Fitting a nanobody to a bacterial peroxiredoxin

How does a protein grip a surface where small, nonpolar alanines lie among charged lysines and carboxylates? It has to cover the former while leaving the latter with water or a polar partner. That was the problem posed by this site on a bacterial thioredoxin-dependent peroxiredoxin.

The target sequence was: MLETNTPFPDFSLPGQDGKIHTLADYAGKWLVLYFYPRDNTSGCSLEASSFAGLIKKYSAKNTEVVGISADSVASHAKFAAKLELPFTLLSDEAHTLLEKTGVWQKKKMAGNEYMGIVRSTCIVDPKGMVRAAWTKVKVDGHAEAVLEKLHELQG

The binder, a 126-residue nanobody, started as: QVQLVESGGGPVEAGGSLRLSCAASGRNFRDYIFAWFRQAPGKEREFLSVLIVRLNLTSIADSVKGRFTMSRDPAKITVYLQMNGLKPEDTAVYYCAARGYLPDPKTGTRRMKRDWGQGTQVTVSS

Computed backbone of the complex, before any changes:
């Protein structure tokens, strides 16, 4: 669903501070949006910390990092506090943006079916266009690969 | 930036209670996320609780759930940590923290910046 050279969908979602964020709030900046399954799991914690470790490099490239999951605002506030995350986590409990982007999919675990987030990332340019997308992300090395791609796109 | 001053620490007997206070100064108190942490000697800093001021909504770490409660005074720029059923293992320096956005002056990109208080010592005797 996330395809390069298409507009990123509009959204209106709360961050961990309770303020509503929209796509327009990021106009004029590059935006790395990453979608992760659930707060407080080992993989999601590693992914968040990996992006956090590069935050100054992203900021130097006029880029904000934003994480998105279906966890509540309260869960995000706790997760971000524990890991000292320097960026916004958006709460999409109603799955509206998750469905528009196609990252909310049927999954199976131990024979049980459930709906969940396929770990994904995209880069959105200052005009709101998708310039890169990753799906079924493996966390190891990912934040660095996204930064490298961002450099190439700006370049 | 917000300045934070913790108080209410001190010695307490096991099973006792304390209420820690964190007085905040600065503008836009409503926009901040407050948290309590603690650090015992030789241990990593431990998250305890978080308050989202805009929503008046709290979350407590599982390790202290049922014993600790975080709250705020709507009439003051103050957050609290109520600690009940204290154990010697709760002995630590307790820190208040506040988080808000810090825009990059060159680009306008924003980061969440955390400010810390100086800490208040809690010592639980057996």

Every structure and outcome here came from computation, with no laboratory measurement behind it. Residues were numbered sequentially along each chain, not by an antibody scheme.

At the start, the binder's Phe47, Val50, Ile52 and Leu57 lay against the target helix spanning Val73 to Lys82. Its long third binding loop, CDR3, reached across to target Ser59, Glu64 and Pro86.

The first mutant carried N28G, and was predicted to bind less readily than the starting design. Neither asparagine nor glycine at this CDR1 position kept a lasting contact with the target. Elsewhere, binder Asp31 gained a salt bridge to target Lys19, while binder Asp104 and Arg111 let go of target Ser59 and Ile55. Glycine may have loosened the loop, but any effect was indirect.

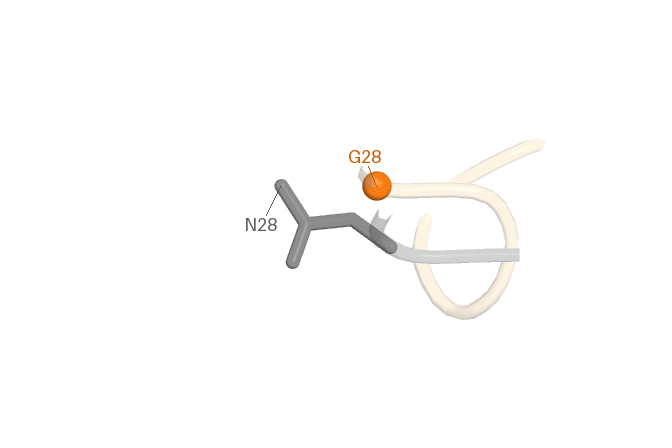
The N28G site is shown with the old side chain gray and the new residue orange; target residues, blue in close-ups, were too distant to draw. The close-ups each come from a single predicted structure, whose polar contacts are dashed; some don't hold up in repeat predictions, and the text doesn't count them.

The next change was D104W/R114E, and the modelled hold became far looser. In the binder's CDR3, Asp104 had hydrogen-bonded to target Ser59, while Arg114 had bonded to the backbone of target Ala81 and paired with target Glu84. The mutant could not be placed reliably. A glutamate facing Glu84 might have been repelled, but the bulky tryptophan could also have been responsible.

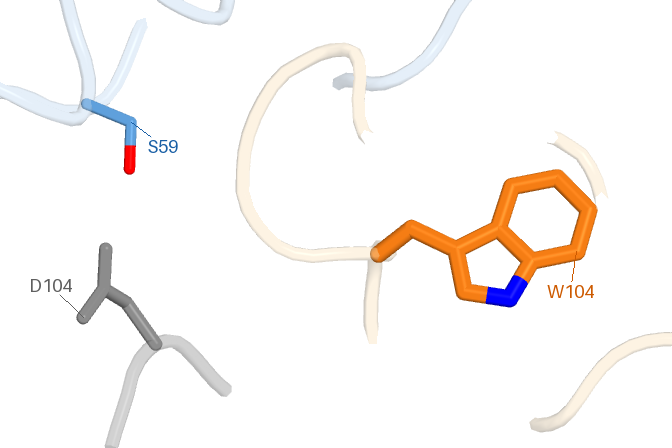
D104W is shown with target Ser59, the mutant laid onto the earlier pose.

With D104T, predicted binding moved downward relative to the working design. Threonine gave up the hydrogen bond to target Ser59 and only grazed target Asp25. Binder Tyr101 and Thr109 lost hydrogen bonds too, suggesting that the aspartate had helped arrange the loop.

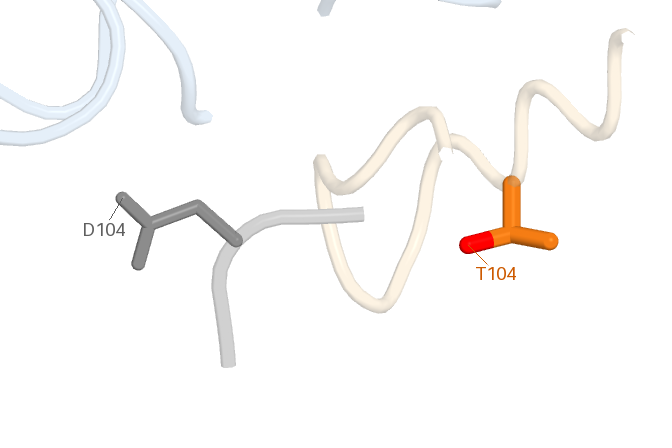
The D104T site is shown with the old binder laid onto the new pose.

For Y101I/R110S, computed binding went down. In CDR3, Ser110 kept the backbone hydrogen bond to target Glu64 and removed a positive charge beside target Lys29. Ile101, lacking a hydroxyl, lost tyrosine's bond to target Thr88, and the loop's bonds to target Ser59 also vanished. Those losses may have outweighed any relief of repulsion.

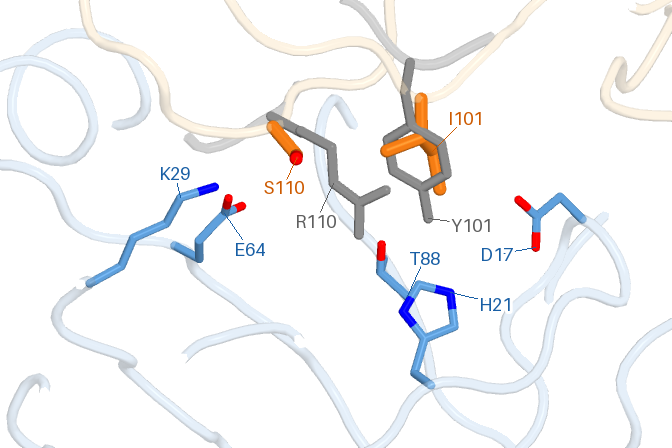
Y101I/R110S is shown with target Asp17, His21, Lys29, Glu64 and Thr88.

On S59G, in the binder's own CDR2, the prediction was weakened binding. The serine had brushed target Ala74 and Lys78, and glycine brushed only Lys78. So small a difference in contacts explained little.

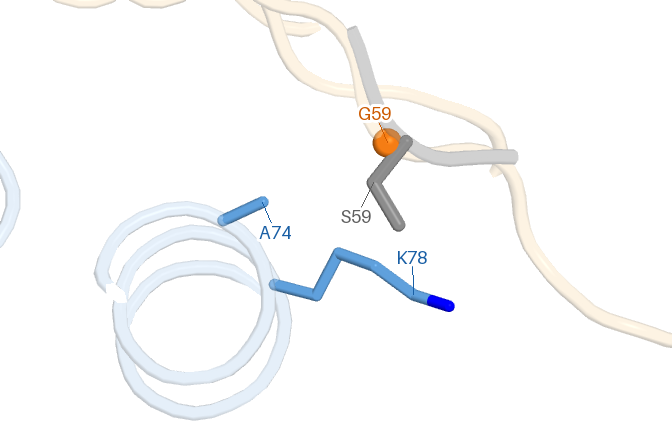
Binder S59G is shown with target Ala74 and Lys78.

For G108L, the computed outlook was negative. This CDR3 glycine had scarcely reached target Lys29, whereas leucine rested against both Lys29 and Glu64. However, the binder shifted, and its hydrogen bonds to target Ser59 and Thr88 disappeared. The added packing apparently came at the expense of the loop's fit.

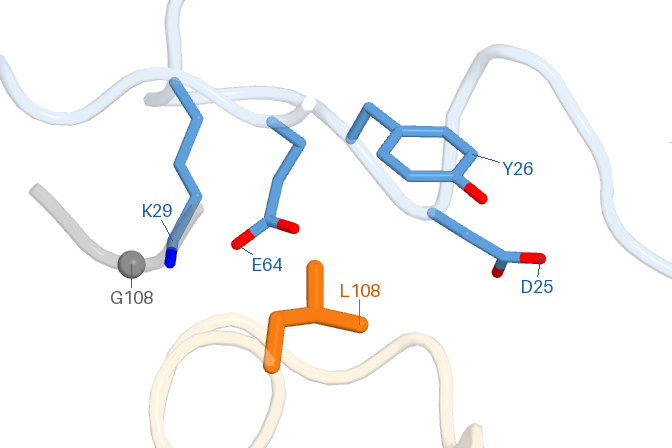
G108L is shown with target Asp25, Tyr26, Lys29 and Glu64, the old binder laid onto the new pose.

Carrying G108S, the binder was predicted to engage the target less readily. Serine only skimmed target Lys29 and Glu64, and binder Asp104 lost its bond to target Ser59. Since both a small and a large side chain had fared worse, the loop perhaps relied on backbone angles that glycine adopts most easily.

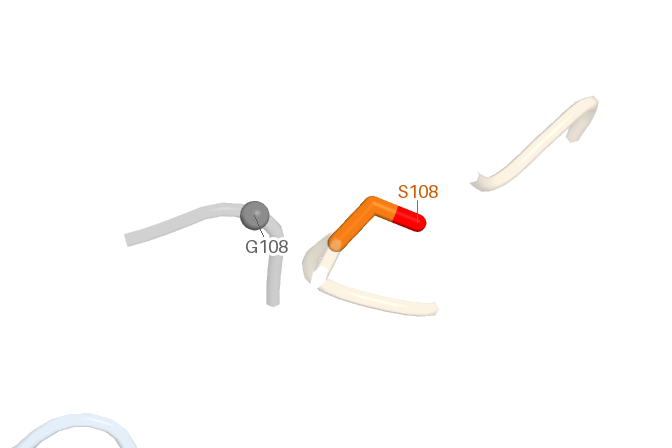
The G108S site is shown, with no target residue near enough to draw.

The change T109K left the modelled hold looser. This CDR3 threonine had hydrogen-bonded to target Ser59 and nestled against Asn62, Thr63 and Glu64. Lysine found no stable partner, and neighbouring binder Arg110 lost its backbone bond to target Glu64. A long, charged side chain seemed a poor match for this spot.

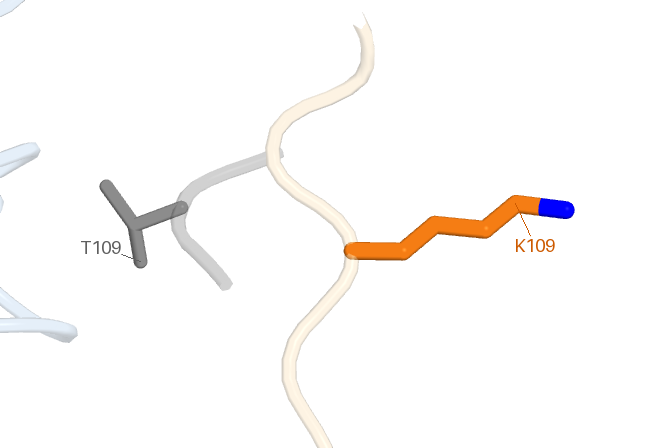
The T109K site is shown with the old binder laid onto the new pose.

After R54K/G108T, predicted binding moved sharply downward. Binder Arg54, in CDR2, had lain against target Gly18 and Lys19, despite the lysine's like charge. No trustworthy arrangement emerged for the mutant. Replacing binder Gly108 had already proved costly, which made the threonine a suspect, although R54K was never tested alone.

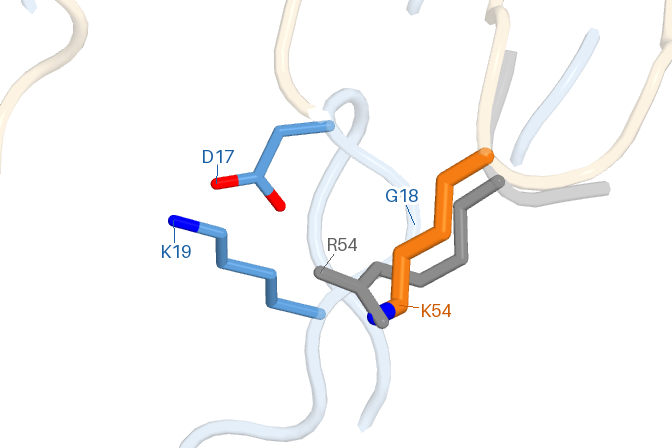
R54K is shown with target Asp17, Gly18 and Lys19.

With T58A, computed binding went up, and this mutant became the working design. Neither residue at this CDR2 position touched the target consistently. Binder Asp31 gained a salt bridge to target Lys19 and binder Arg110 settled against target Glu64, while the hydrogen bonds to target Ser59 were lost. That salt bridge and those losses had also appeared in weaker mutants, so the contacts offered no clear explanation.

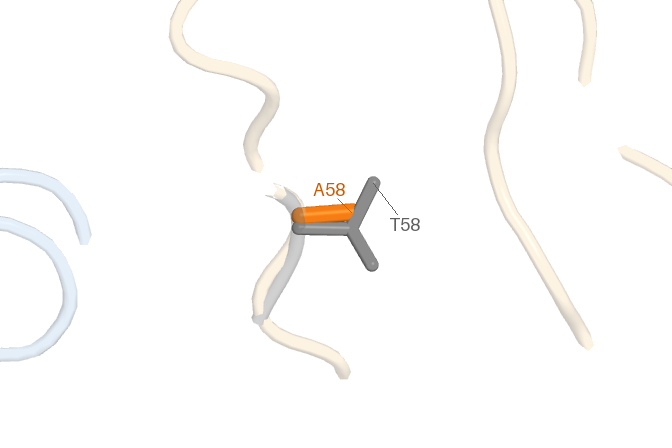
The T58A site is shown, with no target residue near enough to draw.

On Y101I, now without R110S, the prediction was weakened binding relative to the new working design. Isoleucine leaned on target Asp17 but forfeited the hydrogen bond to Thr88, and CDR3 lost packing against target Lys29, Asn62 and Glu64. Tyrosine's reach and polar tip probably helped seat the loop.

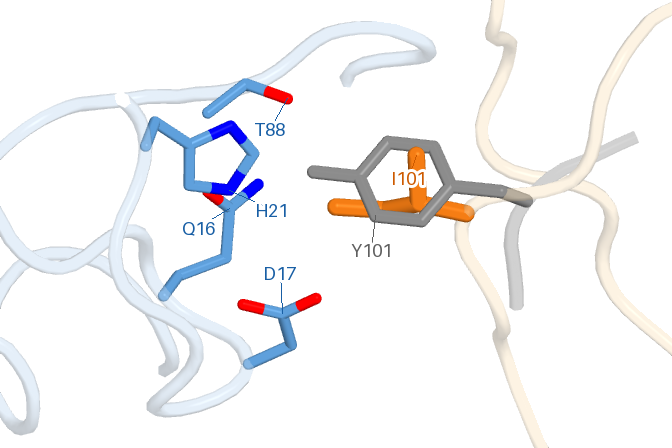
Y101I is shown with target Gln16, Asp17, His21 and Thr88.

For T109V, the computed outlook was positive, and the edit joined T58A in the working design. Threonine had been touching target Lys29, Asn62, Thr63 and Glu64; valine exchanged Thr63 for Ser59 and kept the rest. Valine has nearly threonine's shape, with a methyl in place of the hydroxyl. With the hydrogen bond to target Ser59 already gone, a nonpolar group was plausibly cheaper to bury, and unlike lysine it stayed compact.

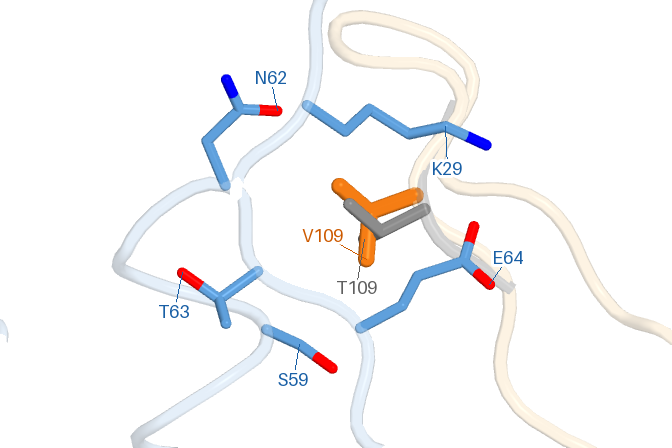
T109V is shown with target Lys29, Ser59, Asn62, Thr63 and Glu64.

Given R99S/K106E, the binder was predicted to engage the target more readily, and both CDR3 edits were kept. Arg99 had touched target Ala80 and bonded to the backbone of Leu85. Ser99 made no lasting contact, nor did position 106 before or after. Binder Tyr101 switched its hydrogen bond from target Thr88 to Glu64, and binder Arg110 no longer crowded the like charge of target Lys29. A rearranged, less positive loop may have suited the site, but neither edit could be credited alone.

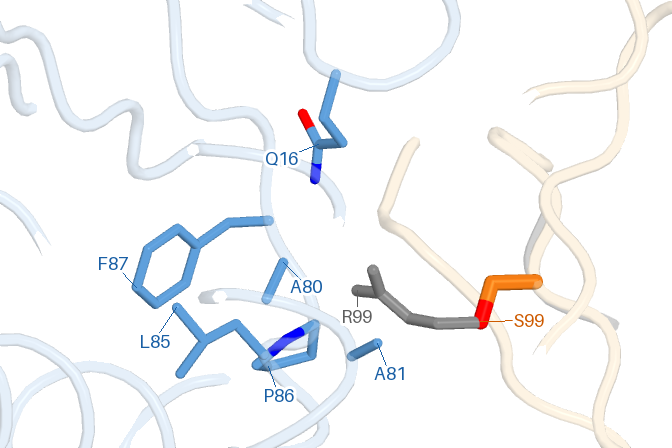
R99S is shown with target Gln16, Ala80, Ala81, Leu85, Pro86 and Phe87.

The change R114K made the modelled hold neither appreciably tighter nor looser, so arginine stayed. Lysine lost the hydrogen bond to the backbone of target Ala81, but remained against target Glu84 and formed a salt bridge with it. One interaction seemed to compensate for the other.

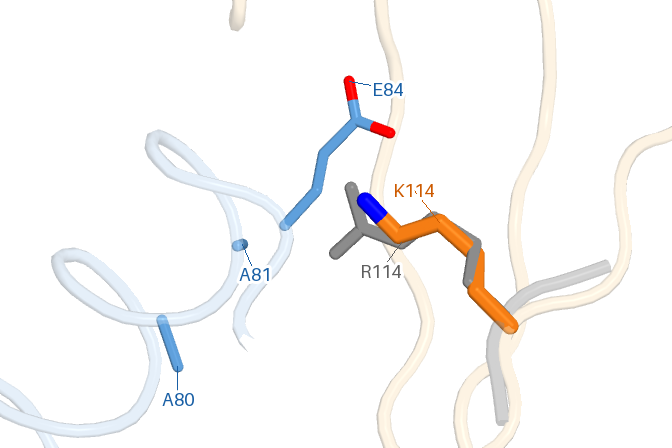
R114K is shown with target Ala80, Ala81 and Glu84.

After D31E, predicted binding moved neither clearly up nor down, and the edit was not kept. Both acids at this CDR1 position made only glancing contact with target Asp17 and Lys19, so the extra length presumably mattered little.

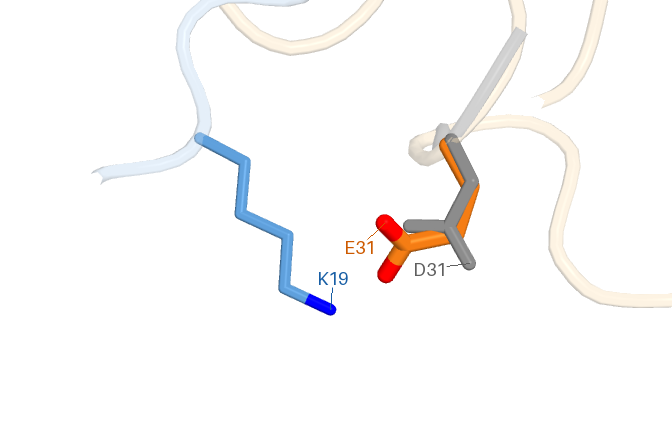
D31E is shown with target Lys19.

The best design overall carried T58A/R99S/K106E/T109V. It was predicted to bind far better than the start, with a confidently modelled interface, and its sequence was: QVQLVESGGGPVEAGGSLRLSCAASGRNFRDYIFAWFRQAPGKEREFLSVLIVRLNLASIADSVKGRFTMSRDPAKITVYLQMNGLKPEDTAVYYCAASGYLPDPETGVRRMKRDWGQGTQVTVSS

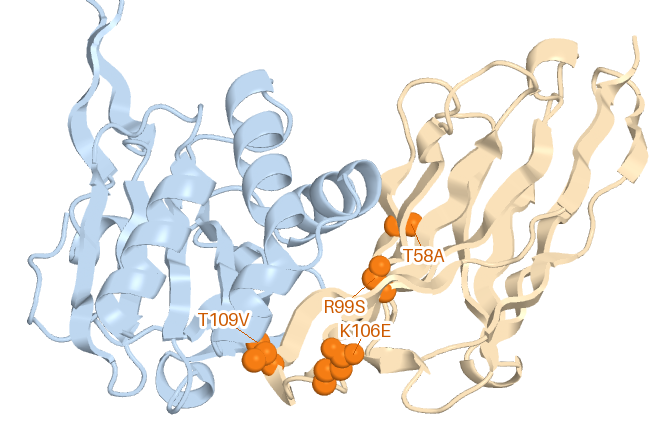
The final complex is shown with the target pale blue, the binder pale orange, and the side chains changed by T58A/R99S/K106E/T109V as orange spheres.

What, then, did this target want? The predictions favored a binder that covered the alanine-rich helix with nonpolar Phe47, Val50, Ile52 and Leu57, and met target Gln16 to Lys19 with Ile33, Arg54 and Leu55. Binder Met112 paired backbone to backbone with target Pro86. None of these binder positions was edited alone, so their importance rested on modelled contacts.

Along the binder's CDR3, the predictions favored tyrosine at 101 within reach of a polar partner, glycine at 108, compact nonpolar valine at 109, and arginine or lysine at 114 beside target Glu84. They also favored Ser99 with Glu106 as a pair, and Ala58 in CDR2. They disfavored glycine at binder positions 28 and 59, isoleucine at 101, threonine at 104, added bulk at 108, lysine at 109, and especially the combinations D104W/R114E and R54K/G108T.